The target was a PaaI family thioesterase from Pseudomonadota.

Target sequence: MTVRAVDFSLDPDKTGYELAQRWLEQRQPGGFFERLRVEPTEVSTGRMVLRCEIDEGHANLAGLVHGGVTASLIDMGGGGAAMTLIGADETILTSDLAVRYLAPGRLDRGPFIATGHVSHRSGRRMVAQVEVLDAAGTVLAEGSIGVAIRARSAQPGEDKAGDRR

Starting minibinder sequence: GYRIRRFAVIFSNGVIVYLRVVKNLRTGVIRVTETFNSYFERVSPEDQREVLRLLREVIRGIVEAMQ

Predicted starting complex, target first:
Amino acid sequence: MTVRAVDFSLDPDKTGYELAQRWLEQRQPGGFFERLRVEPTEVSTGRMVLRCEIDEGHANLAGLVHGGVTASLIDMGGGGAAMTLIGADETILTSDLAVRYLAPGRLDRGPFIATGHVSHRSGRRMVAQVEVLDAAGTVLAEGSIGVAIRARSAQPGEDKAGDRR
Amino acid sequence: GYRIRRFAVIFSNGVIVYLRVVKNLRTGVIRVTETFNSYFERVSPEDQREVLRLLREVIRGIVEAMQ
């Protein structure tokens, strides 16, 4: 039996790009990505590619891949792309998600590949576009996510050095 | 203040243990919360014991790194 620990902490000293690169190096970001069998395969400025291994646990009642899996890939791919553009003092939050389903996802046509890129940035907002393909190259869905940029230090679990007084 | 670290501890048999590790920066006290996925209940008692043994070693290393 082997064991591996995956760190998915929000490291206050790392930019979003550095965090995304850590995800790529670990091949699993942990958390919800792990629950869905999603891992990043490419990370570059404003862009992320995700791979989702498909199994029976992704099925809906009709025996197809649940549309929620595809919607999650759009959220993750777009959010990941946006993550690559934020500084160490920033975090992101999805403000909206739009999905257009174009073809059914089939359980025997995994893995699914989501490719996200930031298409717009203005002020504290970004928009990312994502396309989801199956292993045969069929476009399953396209979507967009709106992303709000927030200050990172507002969370509990403060990592600042020194006295708070 | 507090320092919070999060890990997914992934075992080759499909067991995953999520760790939330919190250090109180005023006292130095470190607390660890463990959440097991449902596969832990599905593996043999022998495998459960091995998971817990290996998990203890992983947690020890994480805690030492946060001291």
């Amino acid at each position: 039996m082997t064991v591996r620990a995956v760190d998915f902490s929000l490291d206050p000293d790392k930019t979003g790009y550095e965090l995304a690169q850590r995800w790529l190096e670990q091949r699993q970001p942990g958390g919800f990505f792990e629950r869905l069998r999603v891992e990043p395969t490419e990370v570059s400025t404003g862009r992320m590619v995700l791979r989702c291994e498909i199994d029976e646990g992704h099925a809906n009642l009709a025996g197809l891949v649940h549309g929620g899996v595809t919607a999650s890939l759009i959220d993750m791919g777009g959010g990941g792309a946006a993550m690559t553009l934020i500084g160490a003092d920033e975090t992101i939050l999805t403000s909206d998600l739009a999905v257009r389903y174009l073809a059914p996802g089939r359980l025997d046509r995994g893995p699914f590949i989501a490719t996200g890129h930031v298409s717009h940035r203005s002020g504290r907002r970004m928009v990312a576009q994502v396309e989801v393909l199956d292993a045969a190259g069929t476009v399953l869905a396209e979507g967009s996510i709106g992303v709000a940029i927030r200050a990172r230090s507002a969370q509990p679990g403060e990592d600042k050095a020194g006295d708070r007084r | 203040g507090y320092r919070i670290r999060r890990f997914a501890v992934i075992f080759s048999n499909g067991v995953i243990v999520y760790l939330r590790v919190v250090k109180n920066l005023r006292t130095g006290v470190i607390r660890v919360t463990e959440t097991f996925n449902s596969y832990f209940e599905r593996v043999s008692p022998e495998d459960q014991r091995e998971v817990l043994r290996l998990l203890r070693e992983v947690i020890r290393g994480i805690v030492e790194a946060m001291q």

All structures, and all judgments of whether a substitution strengthened, weakened or preserved binding, were computed rather than measured.

## Design 1

For the arginine 6 to proline and phenylalanine 11 to proline variant, we expected far weaker binding than for the starting template. In the binder's first strand, Arg6 had made backbone hydrogen bonds with target Phe8 and Ser9, while Phe11 lay against target Met1 and Val3. No reliable pose remained, probably because proline lacks the amide hydrogen needed for strand pairing.

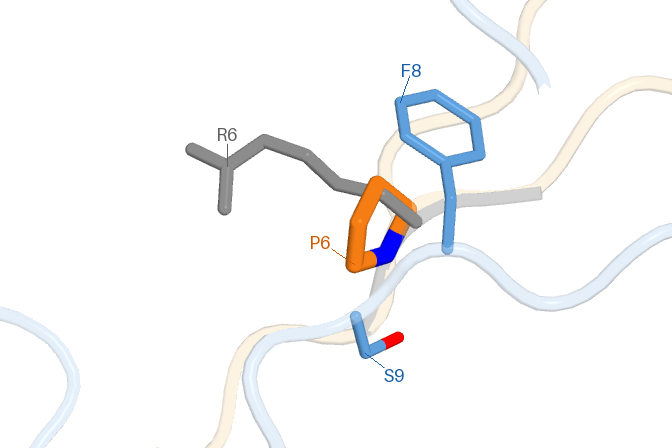
Arginine 6 to proline, overlaid on the earlier pose near target Phe8 and Ser9, with the old side chain gray, the new orange and target residues blue. Each close-up shows one of several predicted models, with close polar atoms joined by dashes; the text follows the consensus of the predictions, so the two can differ.

## Design 2

The serine 12 to tryptophan and leucine 54 to serine variant was predicted to lose much of its affinity. The binder's loop residue Ser12 had hydrogen-bonded to target Thr2, and Leu54, in the second helix, had covered target Met1 and Val3. Placement became uncertain, perhaps through loop crowding or lost hydrophobic packing.

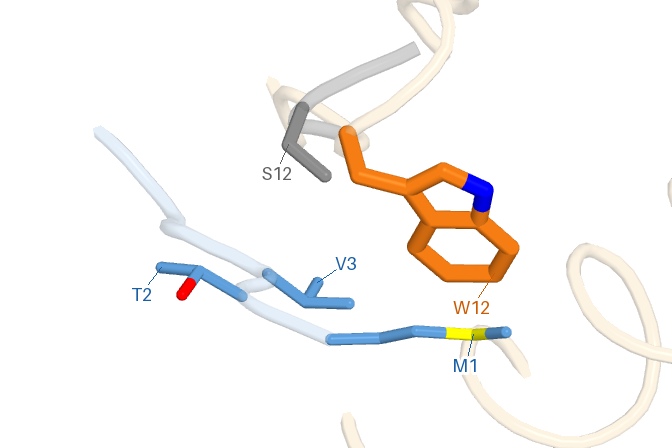
Serine 12 to tryptophan, with target Met1, Thr2 and Val3.

## Design 3

In the isoleucine 10 to arginine and glutamate 50 to lysine variant, modelled recognition was poorer than in the template. Binder Arg10 kept the backbone bond to target Arg4 and gained a hydrogen bond to target Gln28 and a salt bridge to Glu34. Repulsion from Arg4 may have outweighed these gains. Binder position 50 still touched target Met1.

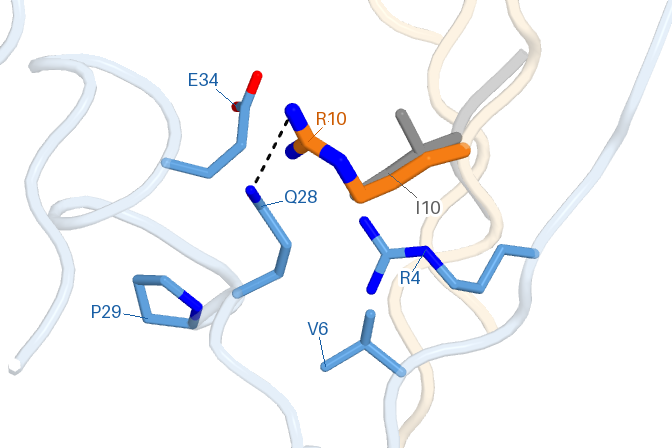
Isoleucine 10 to arginine, with target Arg4, Gln28 and Glu34.

## Design 4

When glutamate 50 to alanine and leucine 54 to phenylalanine were introduced, predicted binding weakened. Both helix residues had rested against target Met1, with Leu54 also reaching target Val3. The variant had no dependable pose, suggesting that shape mattered here as well as hydrophobicity.

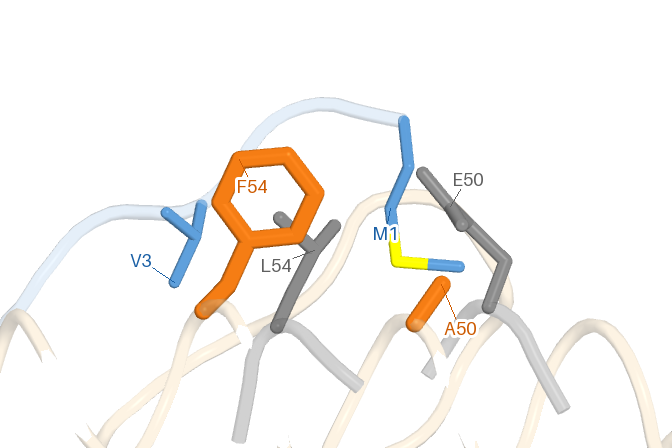
Leucine 54 to phenylalanine and glutamate 50 to alanine, with target Met1 and Val3.

## Design 5

For arginine 3 to glutamate, isoleucine 4 to leucine and alanine 8 to lysine together, we expected weaker binding. Along the binder's first strand, Arg3 had lacked a stable partner, Ile4 had grazed target Ser9 and Asp159, and Ala8 had paired with the backbone of target Val6. With no trustworthy pose, the cause remained unclear.

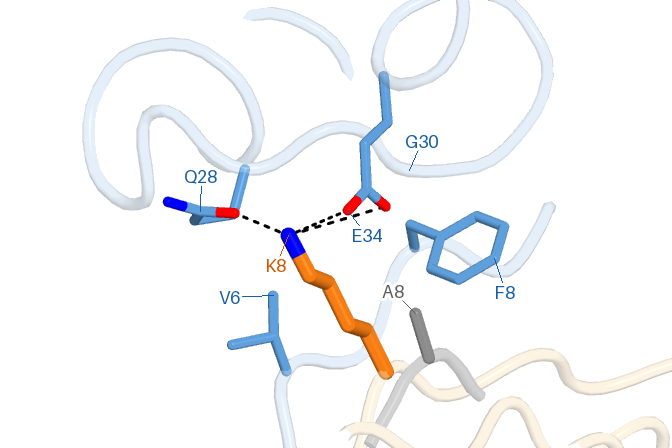
Alanine 8 to lysine, with target Val6, Phe8 and Glu34.

## Design 6

The serine 12 to tyrosine and tyrosine 18 to aspartate variant was predicted to lose affinity sharply. Binder Ser12 had bonded to target Thr2, and Tyr18, on the second strand, had leaned on target Phe8. Added loop bulk, or a charge replacing an aromatic contact, could explain why no convincing complex emerged.

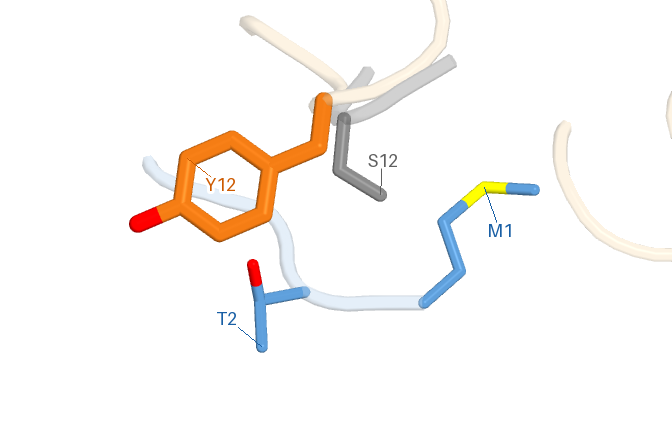
Serine 12 to tyrosine, with target Met1 and Thr2.

## Design 7

With arginine 3 to glutamate and serine 12 to aspartate, computed recognition was poorer. Binder position 3 still made no lasting contact. Asp12 kept serine's bonds to target Thr2, added another and touched target Met1, so the contacts did not explain the decline.

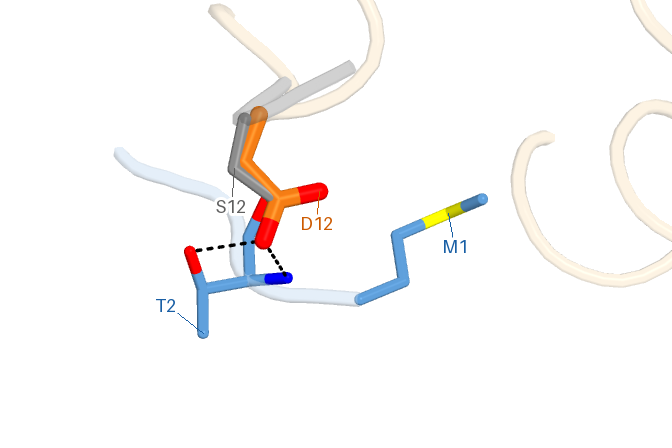
Serine 12 to aspartate, with target Met1 and Thr2.

## Design 8

Introducing arginine 5 to lysine and phenylalanine 11 to isoleucine improved predicted binding. Binder Lys5 kept the salt bridge to target Asp7 and added one to Asp11, though it lost a hydrogen bond to target Ser9 and approached the positive Arg22. Binder Ile11 retained the packing against target Met1 and Val3. The added bridge or isoleucine's preference for strands may have helped. This design became the template.

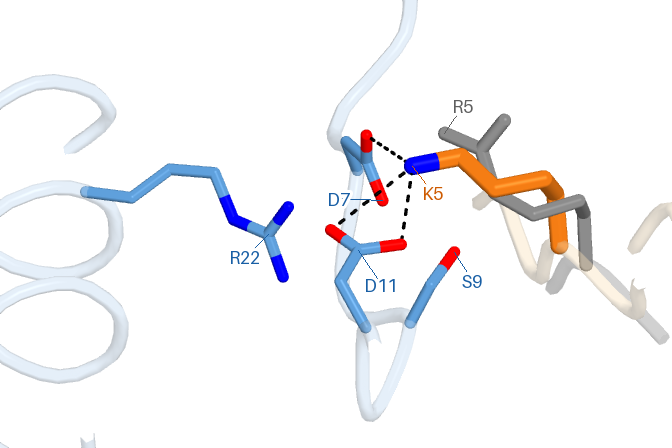
Arginine 5 to lysine, with target Asp7, Ser9, Asp11 and Arg22.

## Design 9

For the isoleucine 16 to arginine variant, we expected stronger binding than for the new template. There, Ile16 on the binder's second strand had no consistent partner. Arg16 lay against target Glu34 and formed a salt bridge with it, the likely source of the gain. The substitution joined the template.

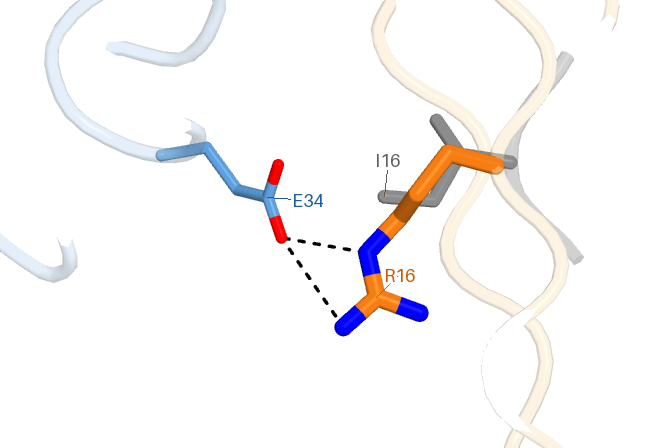
Isoleucine 16 to arginine, with target Glu34.

## Design 10

The variant combining tyrosine 2 to phenylalanine, isoleucine 4 to lysine and lysine 5 to arginine was predicted to lose a great deal of affinity. Binder position 2 loosened from target Gly157, and position 4 shifted from target Pro156 to Gly157 and Glu158. Arg5 bridged to target Asp7 but no longer Asp11, a plausible contributor that was not tested alone.

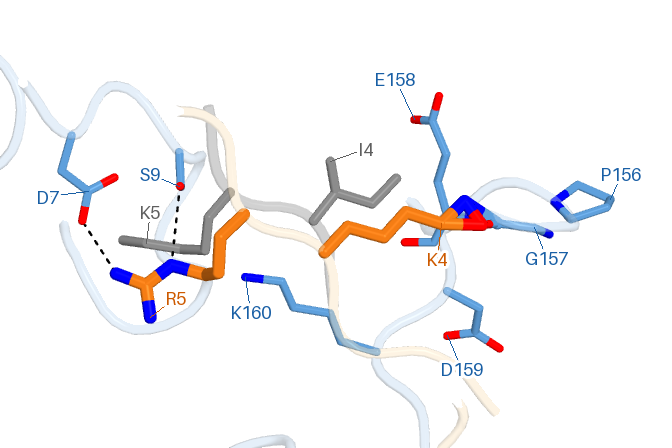
Lysine 5 to arginine and isoleucine 4 to lysine, with target Asp7, Ser9 and Pro156 through Lys160.

## Design 11

With arginine 3 to lysine, isoleucine 10 to threonine and leucine 54 to histidine, modelled recognition was far poorer. Binder Arg3 had been unengaged, Ile10 had paired with target Arg4, and Leu54 had covered target Met1 and Val3. No reliable pose emerged, possibly because hydrophobic side chains had become polar.

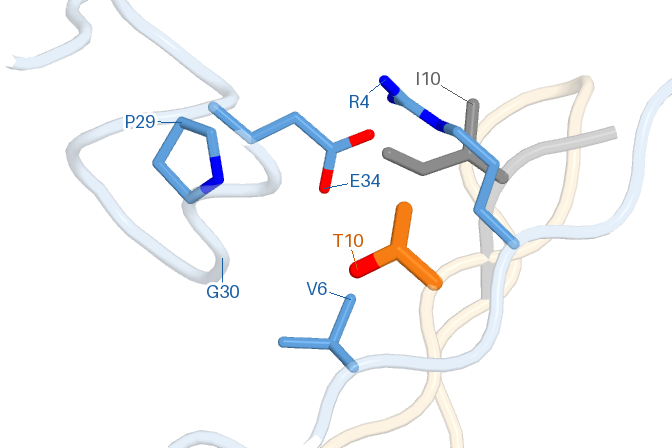
Isoleucine 10 to threonine, with target Arg4, Val6 and Glu34.

## Design 12

When tyrosine 39 to arginine was introduced, predicted binding stayed about the same. Neither side chain, on the binder's first helix, engaged the target consistently. The template kept its tyrosine.

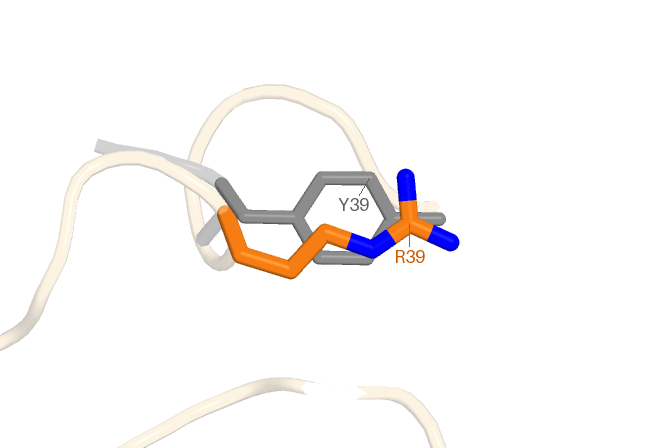
Tyrosine 39 to arginine, with no target residue close enough to draw.

## Design 13

For leucine 25 to lysine with tyrosine 39 to arginine, we expected weaker binding. Neither position held a target contact before or after, and the binder's first strand even gained contacts, leaving the loss unexplained. Since Arg39 alone had been neutral, suspicion fell on the loop substitution at 25, or on the combination.

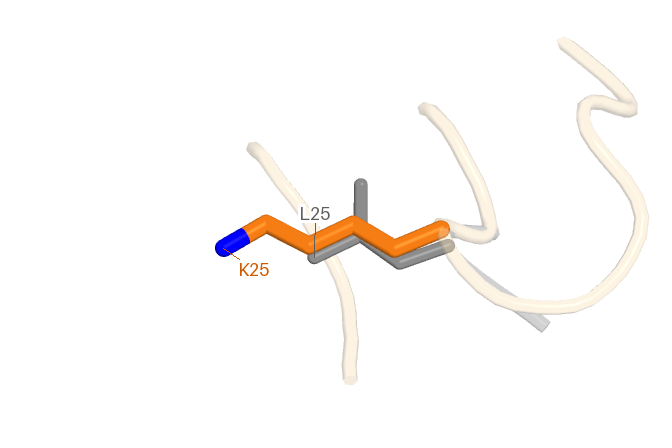
Leucine 25 to lysine, with the old binder overlaid on the new pose and no target residue nearby.

## Design 14

The isoleucine 4 to threonine and arginine 16 to isoleucine variant was predicted to suffer a large loss of affinity. Binder Thr4 gave up the packing against target Pro156, while Ile16 touched target Glu34 without a salt bridge. This again suggested that the charge pair mattered, although both substitutions could have contributed.

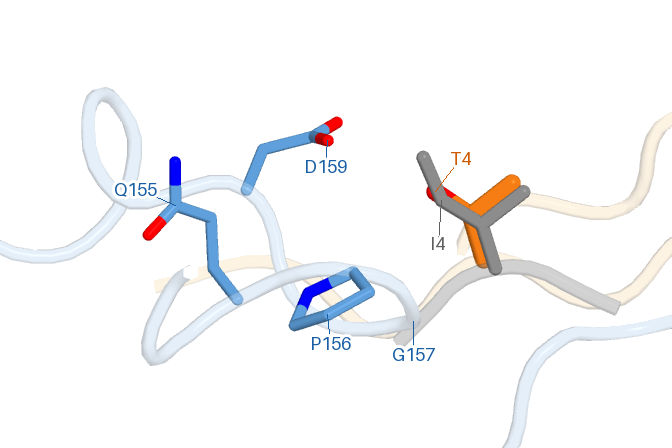
Isoleucine 4 to threonine, with target Pro156, Gly157 and Asp159.

## Design 15

In the glutamate 64 to arginine variant, computed recognition roughly equalled the template's. This second-helix position had no persistent target contact with either charge, which probably explained its tolerance. The substitution was not kept.

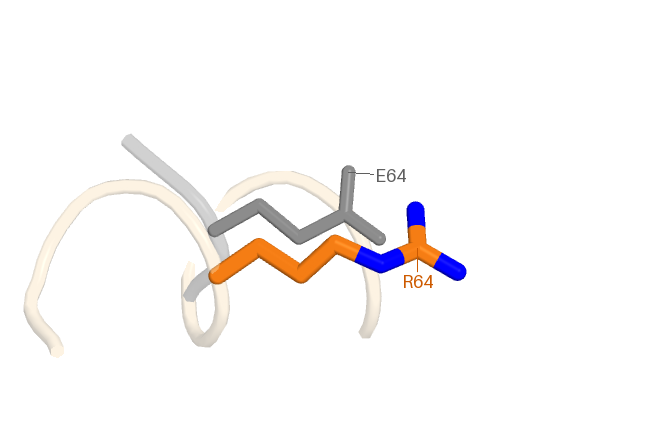
Glutamate 64 to arginine, with no target residue close enough to draw.

## Design 16

Introducing tyrosine 18 to asparagine weakened predicted binding. In this template, binder Tyr18 had only brushed target Gly31, Glu34 and Arg35. The shorter asparagine lost even that, suggesting that the ring provided useful surface or supported the binder's sheet.

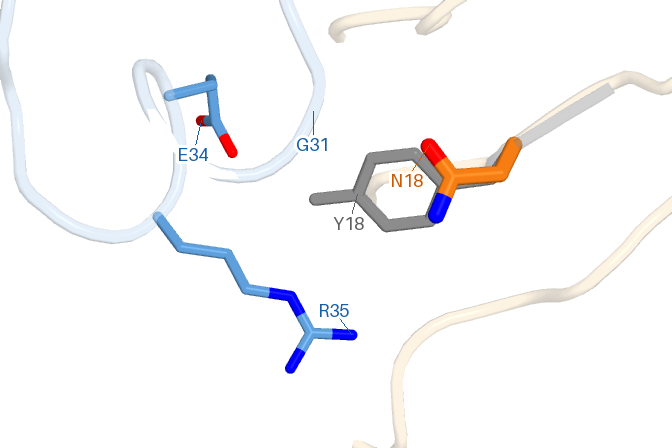
Tyrosine 18 to asparagine, with target Gly31, Glu34 and Arg35.

## Design 17

For serine 12 to tyrosine, valine 51 to asparagine and leucine 54 to asparagine together, we expected far weaker binding. The original binder residues had collectively held target Met1, Thr2 and Val3. The variant could not be placed with confidence, plausibly because the loop grew bulky while the helix face turned polar.

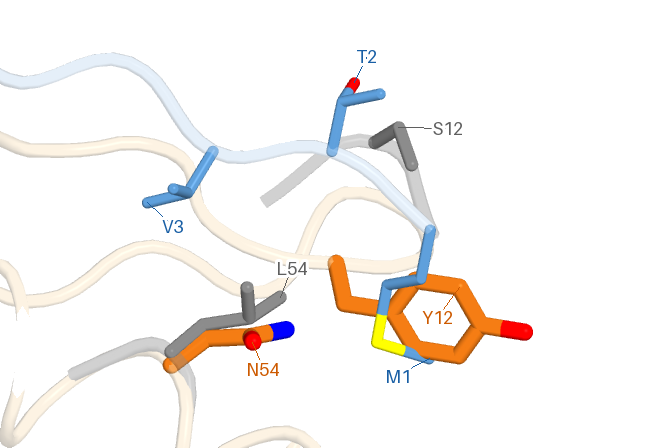
Serine 12 to tyrosine and leucine 54 to asparagine, overlaid on the earlier pose with target Met1, Thr2 and Val3.

## Design 18

The variant combining isoleucine 4 to glutamine, alanine 8 to glutamine and tyrosine 18 to tryptophan was predicted to gain affinity. Binder Gln4 let go of target Pro156. Gln8 kept the backbone pairing with target Val6 and added hydrogen bonds to target Glu34 and the Gly31 backbone. Trp18 replaced glancing contacts with packing against target Phe8 and Gly31. Longer polar reach and a broader ring may both have helped, though neither was isolated. All three substitutions were kept.

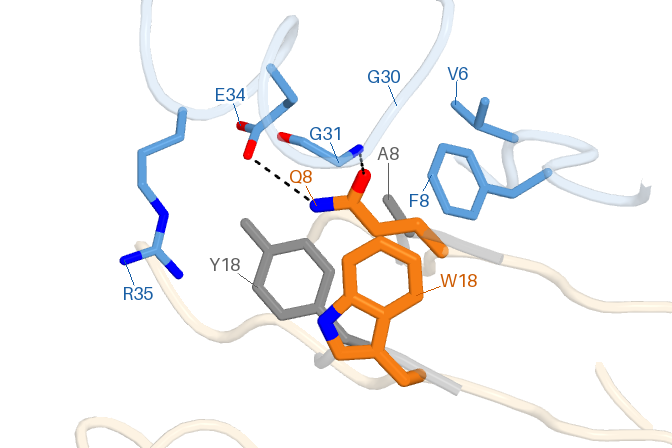
Alanine 8 to glutamine and tyrosine 18 to tryptophan, with target Val6, Phe8, Gly31 and Glu34.

## What the predictions favored

Design 18, which also carried Lys5, Ile11 and Arg16, was the best overall, with a confidently modelled interface and far better predicted binding than the start.

Final sequence: GYRQKRFQVIISNGVRVWLRVVKNLRTGVIRVTETFNSYFERVSPEDQREVLRLLREVIRGIVEAMQ

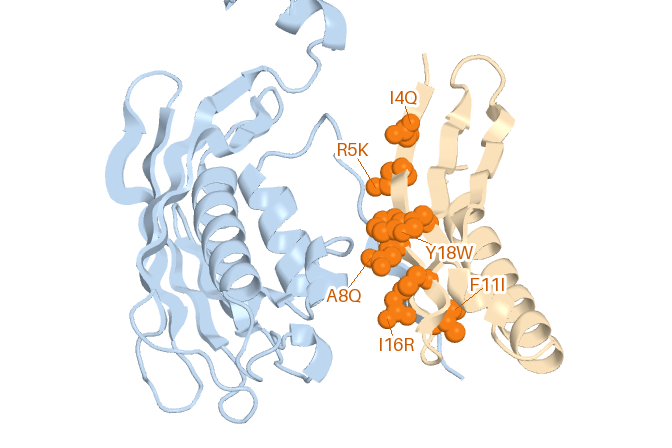
The final complex, with the target pale blue, the binder pale orange and side chains differing from the start as orange spheres.

The predictions favored a binder that paired with the target's N-terminal segment through the backbone of binder positions 6, 8, 10 and 12, while aliphatic Ile11, Val51, Leu54 and Val58 enclosed target Met1 and Val3. Around this core they favored lysine at 5 facing target Asp7 and Asp11, glutamine at 8 and arginine at 16 facing target Glu34, and a large aromatic at 18 against target Phe8 and Gly31. Only the gain from Arg16 was shown in isolation.

They disfavored shrinking binder position 18 to asparagine. On the less certain evidence of combined substitutions, they also argued against proline in the pairing strand, bulky or acidic replacements for Ser12, a positive charge at 10 beside target Arg4, and polar or aromatic replacements for binder Leu54.